Target, 2-dehydro-3-deoxy-6-phosphogalactonate aldolase from Eubacteriales: MNAEIKQQILKYKIVSIVRGIQKDSLIPVMDALCRGGIRCVEITLNTPGALQMIQQAKETYGSRMLVGAGTVMDKPSAVNAVFAGADFILSPVLDLEVIEVCHSYSRVAVPGIMTPTEAQTAWKAGADIIKLFPAASLGTDYVRNLLGPMSELDIMAVGGISADNLTAFLENGVCCFGIGGELVNKKLAAAHDFESITHRARTFVELVQQ

Starting binder, a 73-residue minibinder: SMTPSEEISLEIYAALVAIEEMLDALEDEDSEDAKELREALKEAAKTLAKAWVKRRPGVNALEEAERSVEGLR

This is the structural model for those sequences.
Amino acid sequence: MNAEIKQQILKYKIVSIVRGIQKDSLIPVMDALCRGGIRCVEITLNTPGALQMIQQAKETYGSRMLVGAGTVMDKPSAVNAVFAGADFILSPVLDLEVIEVCHSYSRVAVPGIMTPTEAQTAWKAGADIIKLFPAASLGTDYVRNLLGPMSELDIMAVGGISADNLTAFLENGVCCFGIGGELVNKKLAAAHDFESITHRARTFVELVQQ
Amino acid sequence: SMTPSEEISLEIYAALVAIEEMLDALEDEDSEDAKELREALKEAAKTLAKAWVKRRPGVNALEEAERSVEGLR
Repeated sequence: MNAEIKQQILKYKIVSIVRGIQKDSLIPVMDALCRGGIRCVEITLNTPGALQMIQQAKETYGSRMLVGAGTVMDKPSAVNAVFAGADFILSPVLDLEVIEVCHSYSRVAVPGIMTPTEAQTAWKAGADIIKLFPAASLGTDYVRNLLGPMSELDIMAVGGISADNLTAFLENGVCCFGIGGELVNKKLAAAHDFESITHRARTFVELVQQ
Repeated sequence: SMTPSEEISLEIYAALVAIEEMLDALEDEDSEDAKELREALKEAAKTLAKAWVKRRPGVNALEEAERSVEGLR
């Protein structure tokens, strides 16, 4: 179960991180993303109504898209996200109990790390994918140096990823990306400019397909 | 059951996310003041992230060993 979910994330390469949009915008945003070729969406738990939004997203798009939860801070939040239907779980920091919950329910765990020691700890604990945040601020050289001695890590680069820098991260060994406001900017969603979201989605999808 | 070090890690994460949200809010502003603020926010995020990773126990020793193997130092 979680091996298939992991391979789908690595295949599609882009997770759209949706933070702080209104509940009524969820379906139009997911439609715009899907039309642009995005197949993985993460809803951050600090979004008001996030668990209901995850449930709605799974009910509507679960056959076409993977739906994850982000900003999962502890074990109770991970359990709640799983029961809302989340396929994968991103946490801001390395939390072994969150990883254990994900694996108990055959879901993908993506713990956040900043350092090589955290990355090794996460890998030894069975993390499926390792989120490096903030990737752009740390830089592509940092990623290359991290992967040199630990080439088996599957790294998701998150934080500051844009159309201008994505390819450089791929060239330095990044497997997939979490993309926030460069893809789903809250101002576009609030303005109902879903066509711009679709256009951005196509741009990112074309970049990872090169 | 967070340790004090884990509490600081979450505060660093939250600060970096806040900077990203400010950059998102400034995305379409073209004034010279907005351009200056975006650059300041990017530099602040870079400085904070790099300072934090150097502070973590064992990070500098592992990173220096990795760089020595790669011939970067």

The site is formed mainly by target loops. Binder helix 1 runs from target M73, P92 and V93, across F133 and P134, to a polar region containing R19, N185, K187 and R200. Helix 2 lies against target M114, T115, E118, P134 and L138. Each round tests one binder mutation against the working design, the best version so far. All structures, and every gain, loss or neutral effect reported here, come from computation rather than experiment.

## Round 1: R56Y

R56Y leaves predicted binding unchanged. On helix 2, R56 touches target T115 and forms a salt bridge with E118. Tyrosine keeps the former contact but cannot form the bridge, and binder L10 and V59 also lose contacts. The ion pair appears dispensable in this setting, and R56 stays.

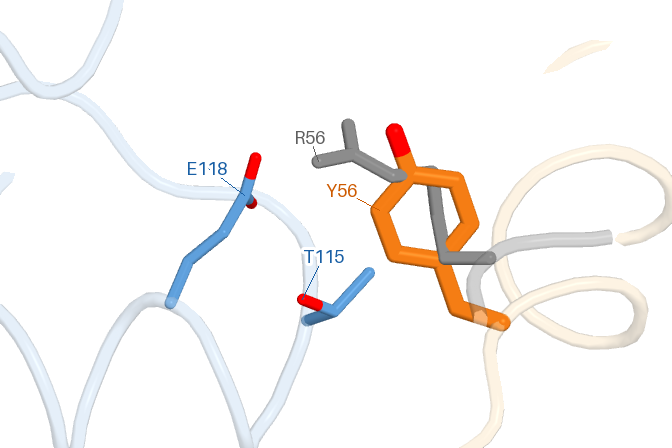
R56Y near target T115 and E118, with the old side chain gray, the new one orange and target residues blue. Each close-up shows one of several predicted models, with close polar atoms joined by dashes; the text counts only contacts that most of the models share.

## Round 2: P57E

Predicted binding improves with P57E. The helix 2 proline only grazes target T117, whereas glutamate rests against P116. Binder N60 gains contact with target T117, while binder V53, V59 and L62 lose contacts. Replacing a rigid proline may let this segment settle differently, though the contacts give no clear cause. E57 enters the working design.

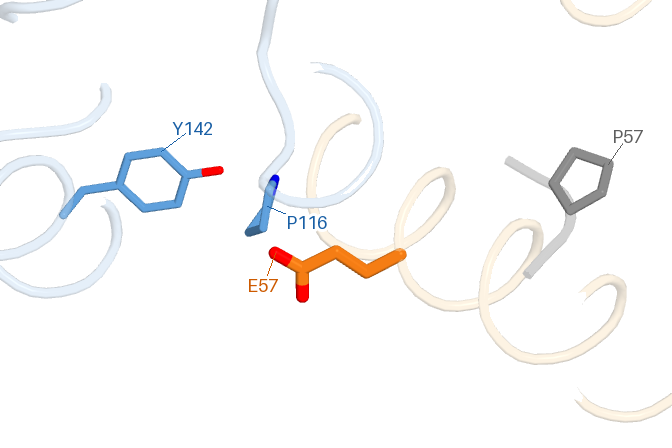
P57E near target P116 and Y142, with the old binder laid onto the new pose.

## Round 3: N60T

N60T makes no appreciable difference to predicted binding. Both small polar side chains sit against target T117 from helix 2, so threonine seems to do the same job. N60 is retained.

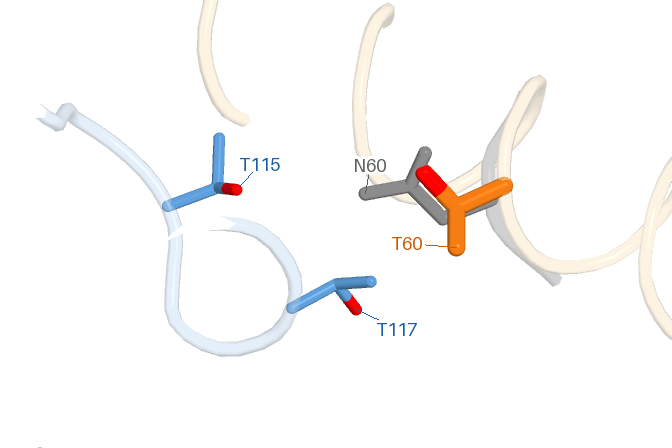
N60T beside target T115 and T117.

## Round 4: E57W

With E57W, predicted binding is reduced. Tryptophan contacts target T115 in place of P116, and binder E20, V53 and R56 lose contact with target F133, M114 and T115, respectively. A new salt bridge from binder E21 to target K186 does not compensate. The bulky indole may disturb the seating of the binder, and E57 stays.

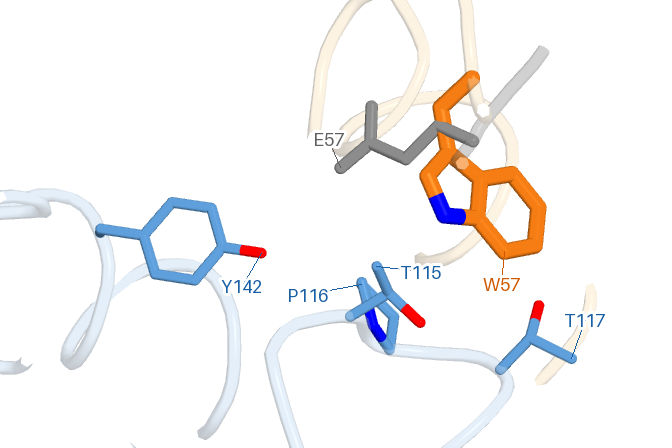
E57W with target T115, P116, T117 and Y142.

## Round 5: S9D

S9D improves predicted binding. Serine, early in helix 1, has no stable target contact, and aspartate only brushes target V93. Farther along, binder V17 reaches target R19 and binder E20 forms a salt bridge with it, while binder R56 shifts from target T115 to M114. The benefit may therefore be indirect, through a small adjustment of the pose. D9 is carried forward.

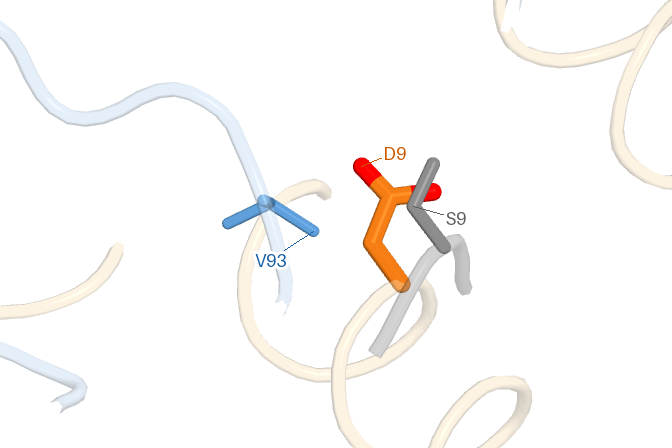
S9D beside target V93.

## Round 6: R55F

Predicted binding is improved by R55F. Neither side chain at this helix 2 position makes a lasting target contact. Elsewhere, binder D9 settles against target V93 and binder W52 against P134, while a hydrogen bond from binder Y13 to target K131 and the bridge from binder E20 to target R19 disappear. An effect on the binder's own packing or charge is possible, but the contacts do not establish one. F55 joins the working design.

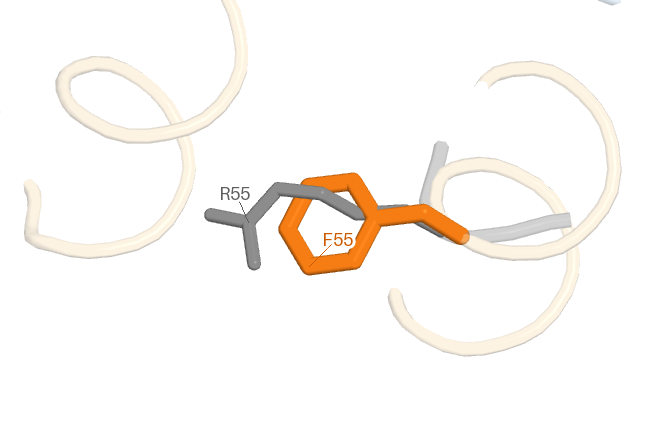
R55F, with no target residue close enough to be drawn.

## Round 7: E20Y

E20Y has a neutral effect on predicted binding. From helix 1, glutamate touches target G159 and hydrogen-bonds to the G160 backbone. Tyrosine spreads over target F133, P134, G159 and G160 and hydrogen-bonds to S137. The broader contact may be offset by loss of the backbone bond, or by binder D24 now lying near the like-charged target E182. E20 remains.

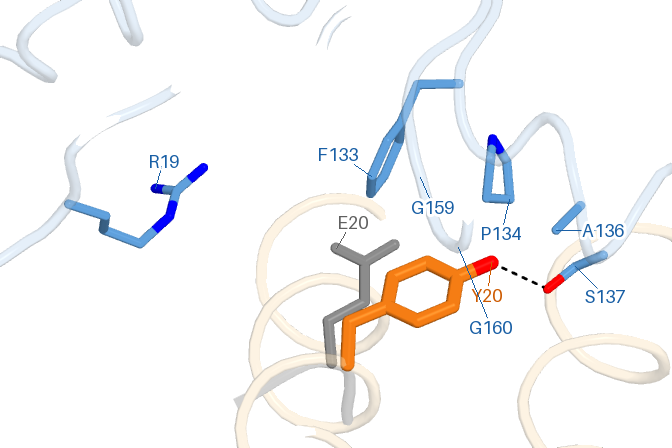
E20Y among target R19, F133, P134, A136, S137, G159 and G160.

## Round 8: Y13K

Y13K sharply reduces predicted binding. The helix 1 tyrosine lies against target P92 and F133. Lysine reaches both but brings a positive charge close to target K131, and binder L10, D24 and V53 each lose an interaction. Repulsion and the loss of a broad aromatic surface are plausible causes. Y13 is kept.

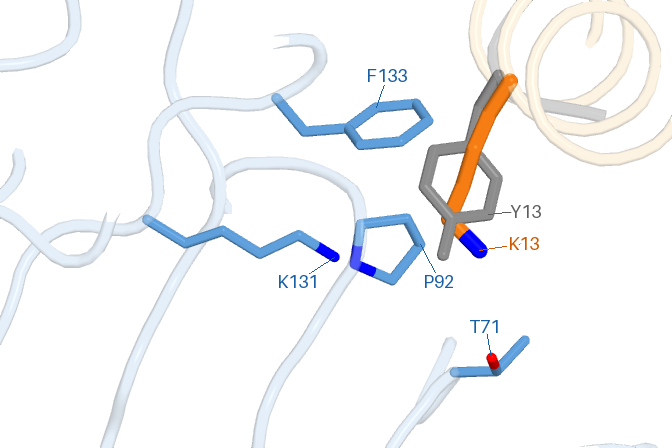
Y13K with target T71, P92, K131 and F133.

## Round 9: D9N

Predicted binding falls with D9N. Asparagine touches target V93 just as aspartate does; elsewhere, binder N60 loses a hydrogen bond to target E118 and binder W52 gains contact with target F133. Because the two side chains are nearly the same shape, the comparison points to the negative charge, although no salt bridge from D9 is seen. D9 stays.

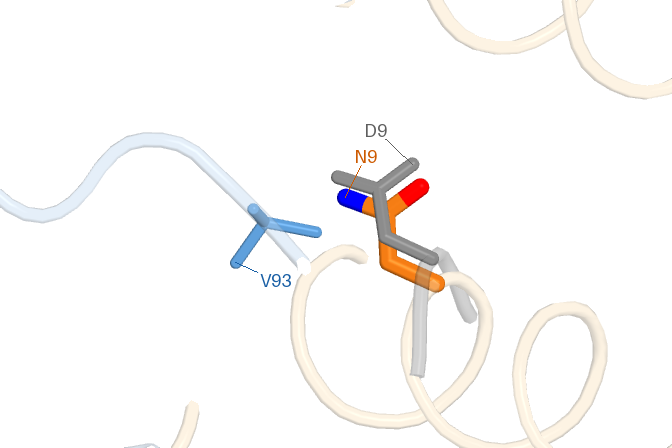
D9N beside target V93.

## Round 10: A45Q

After A45Q, predicted binding is about the same. Like alanine, glutamine at this helix 2 position only skims target S137, so its added length finds no partner. Binder E21 gains a salt bridge to target R19, while binder W52 and V53 lose contacts. The mutation is not adopted.

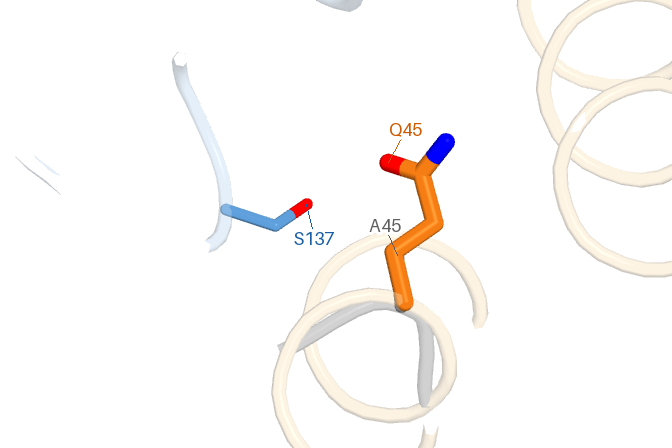
A45Q near target S137.

## Round 11: L10M

L10M leaves predicted binding where it was. Both side chains cover target M73, P92 and V93 from helix 1, although binder V53 loses touch with target M114. This nonpolar patch seems to accept either similarly sized hydrophobic residue. L10 is retained.

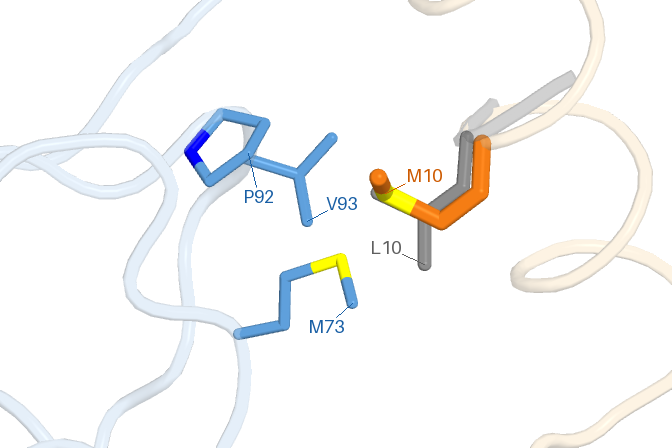
L10M against target M73, P92 and V93.

## Round 12: D24T

Predicted binding is unchanged by D24T. Near the end of helix 1, either residue touches target G181 and makes a backbone hydrogen bond with N185. That bond does not require a carboxylate, which may explain the tolerance. New contacts from binder E21 to target R19 and binder W52 to target F133 bring no net gain, and D24 stays.

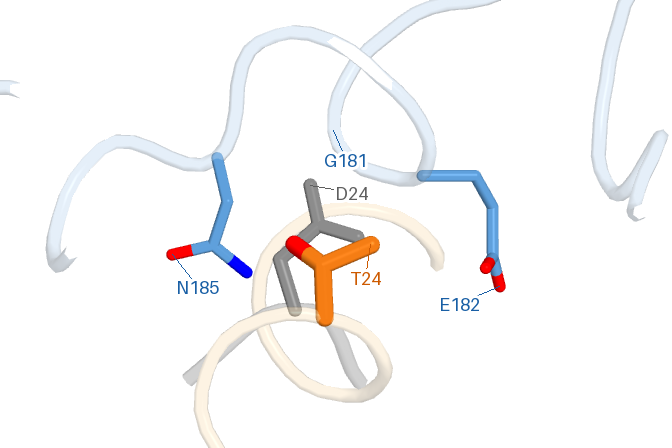
D24T with target G181, E182 and N185.

## Round 13: V17T

V17T neither improves nor reduces predicted binding. Valine, in the middle of helix 1, touches target R19 and F133. Threonine, which replaces a methyl with a hydroxyl, keeps only R19. The lost nonpolar contact may be minor, or balanced by a new salt bridge between binder E21 and target R19. V17 remains.

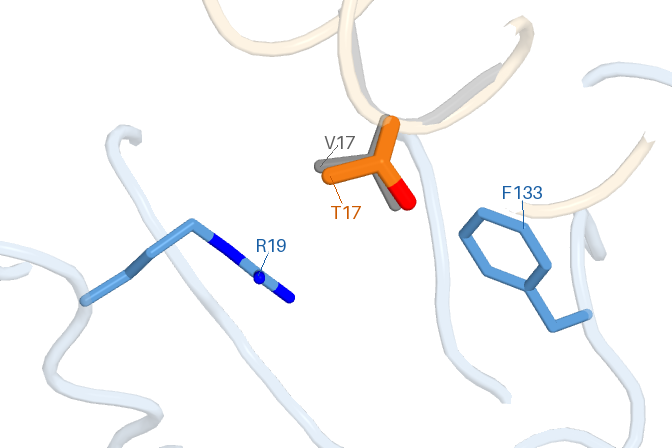
V17T beside target R19 and F133.

## Round 14: E20H

With E20H, predicted binding holds steady. Histidine keeps the contact with target G159 and adds F133 but gives up the hydrogen bond to the G160 backbone. Binder E21 engages target R19, while binder W52 and V53 lose contacts. As with tyrosine, ring contact seems to substitute for the bond without surpassing it, and E20 is kept.

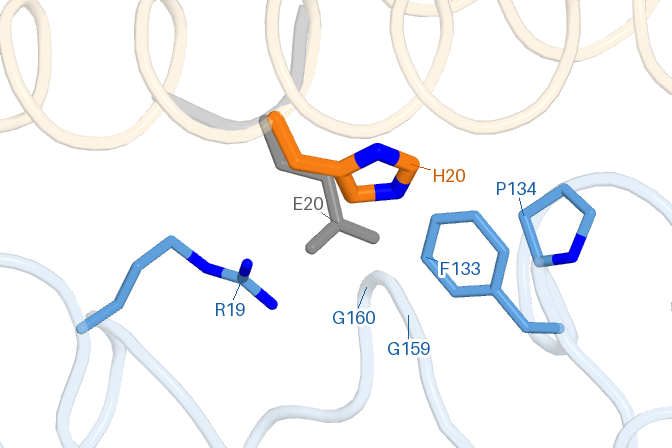
E20H with target R19, F133, P134, G159 and G160.

## Round 15: E57H

E57H produces no clear change in predicted binding. By now E57 only brushes target T115. Histidine sits more firmly against it, and binder Y13 regains its hydrogen bond to target K131. Position 57 thus appears not to need a negative charge, and it accommodates a smaller ring than tryptophan's. E57 stays.

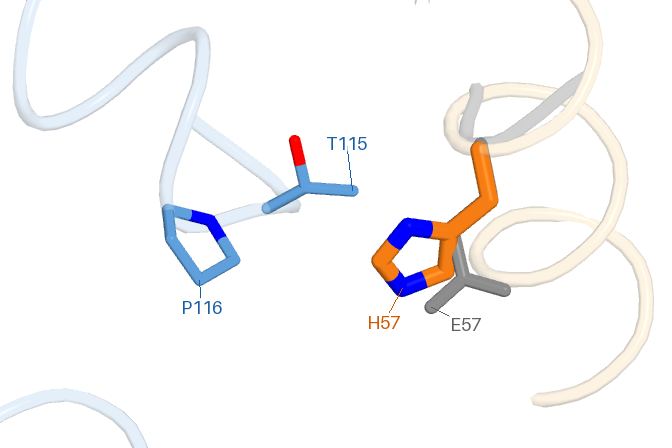
E57H near target T115 and P116.

## Round 16: Y13R

Predicted binding is greatly reduced by Y13R. Arginine preserves the contacts with target P92 and F133 but, like lysine, places a positive charge near target K131. Binder D9 and L10 both lose target V93, and L10 also loses P92. The two basic substitutions support an unfavorable charge effect, though neither separates it from loss of the ring. Y13 is retained.

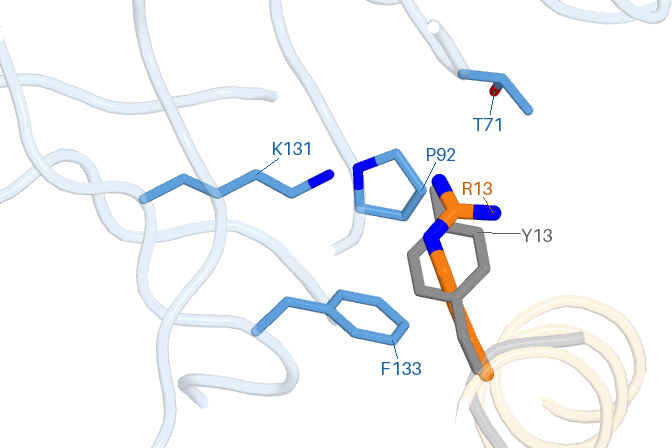
Y13R with target T71, P92, K131 and F133.

## Round 17: A45I

A45I leaves predicted binding essentially level. Alanine barely reaches target S137, whereas isoleucine meets P134. However, binder W52 loses its own contact with that proline, and binder E20 and K46 lose target G159 and S137, respectively. The larger side chain seems to redistribute contact rather than add to it. A45 stays.

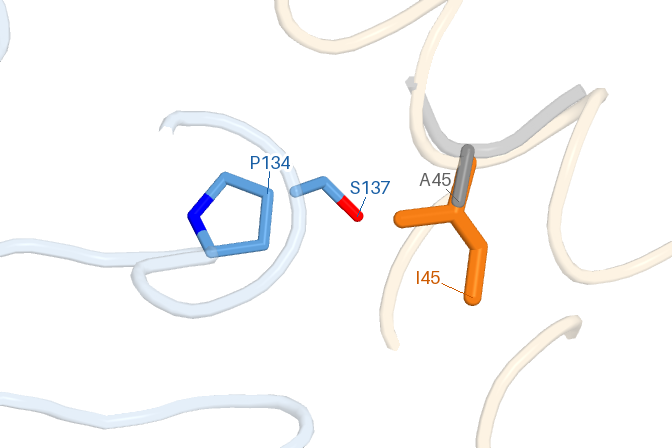
A45I near target P134 and S137.

## Round 18: N60E

For N60E, predicted binding is unchanged. Asparagine here hydrogen-bonds to target T115 and E118 and touches T117. Glutamate keeps the T115 bond and T117 contact and lies closer against T115, but trades the E118 bond for a pairing of like charges. Binder V17 and V53 also lose contacts. The contacts do not explain why this costs so little, and N60 remains.

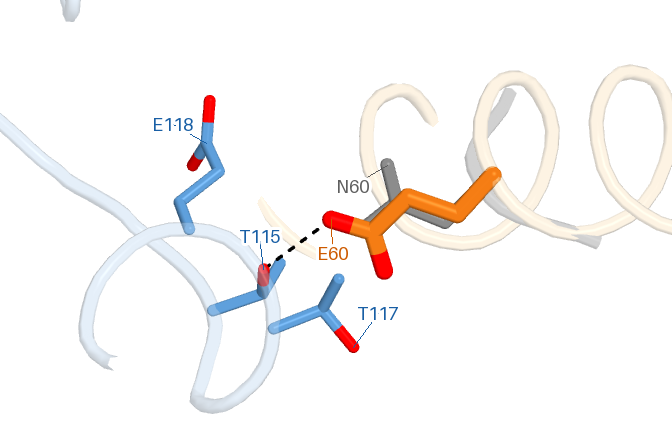
N60E with target T115, T117 and E118.

## The resulting design

The best design overall carries S9D, R55F and P57E. Its predicted binding is greatly improved over the start, and its interface is modelled with confidence.

Final sequence: SMTPSEEIDLEIYAALVAIEEMLDALEDEDSEDAKELREALKEAAKTLAKAWVKFREGVNALEEAERSVEGLR

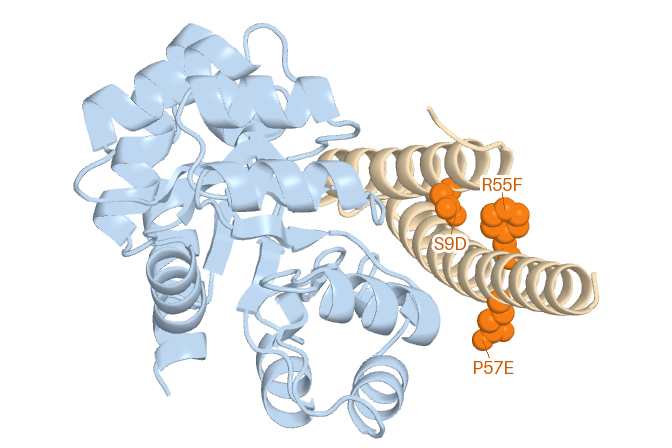
The final complex, with the target pale blue, the binder pale orange and side chains that differ from the start as orange spheres.

## What the target favors

The predictions favor a nonpolar face on helix 1, with binder L10 or methionine over target M73, P92 and V93, Y13 against P92 and F133, and L16 against F133 and P134. Of the positions tested, 13 is the most sensitive: tyrosine is strongly preferred to lysine or arginine beside target K131. On helix 2, binder A49, W52 and V53 together cover target M114, P134, L138 and Y142, and at the polar end binder E27 and D28 pair with target R200 and K187. These five residues and L16 are never mutated, so their roles rest on the modelled contacts alone.

At the margins, the predictions favor aspartate over serine or asparagine at binder position 9, phenylalanine over arginine at 55, and glutamate or histidine at 57, where proline and tryptophan fare worse. Positions 17, 20, 24, 45, 56 and 60 tolerate the substitutions tried, and extra contact there brings no predicted gain. The main things to avoid are a basic side chain in place of Y13, loss of the acid at 9 and a very bulky ring at 57.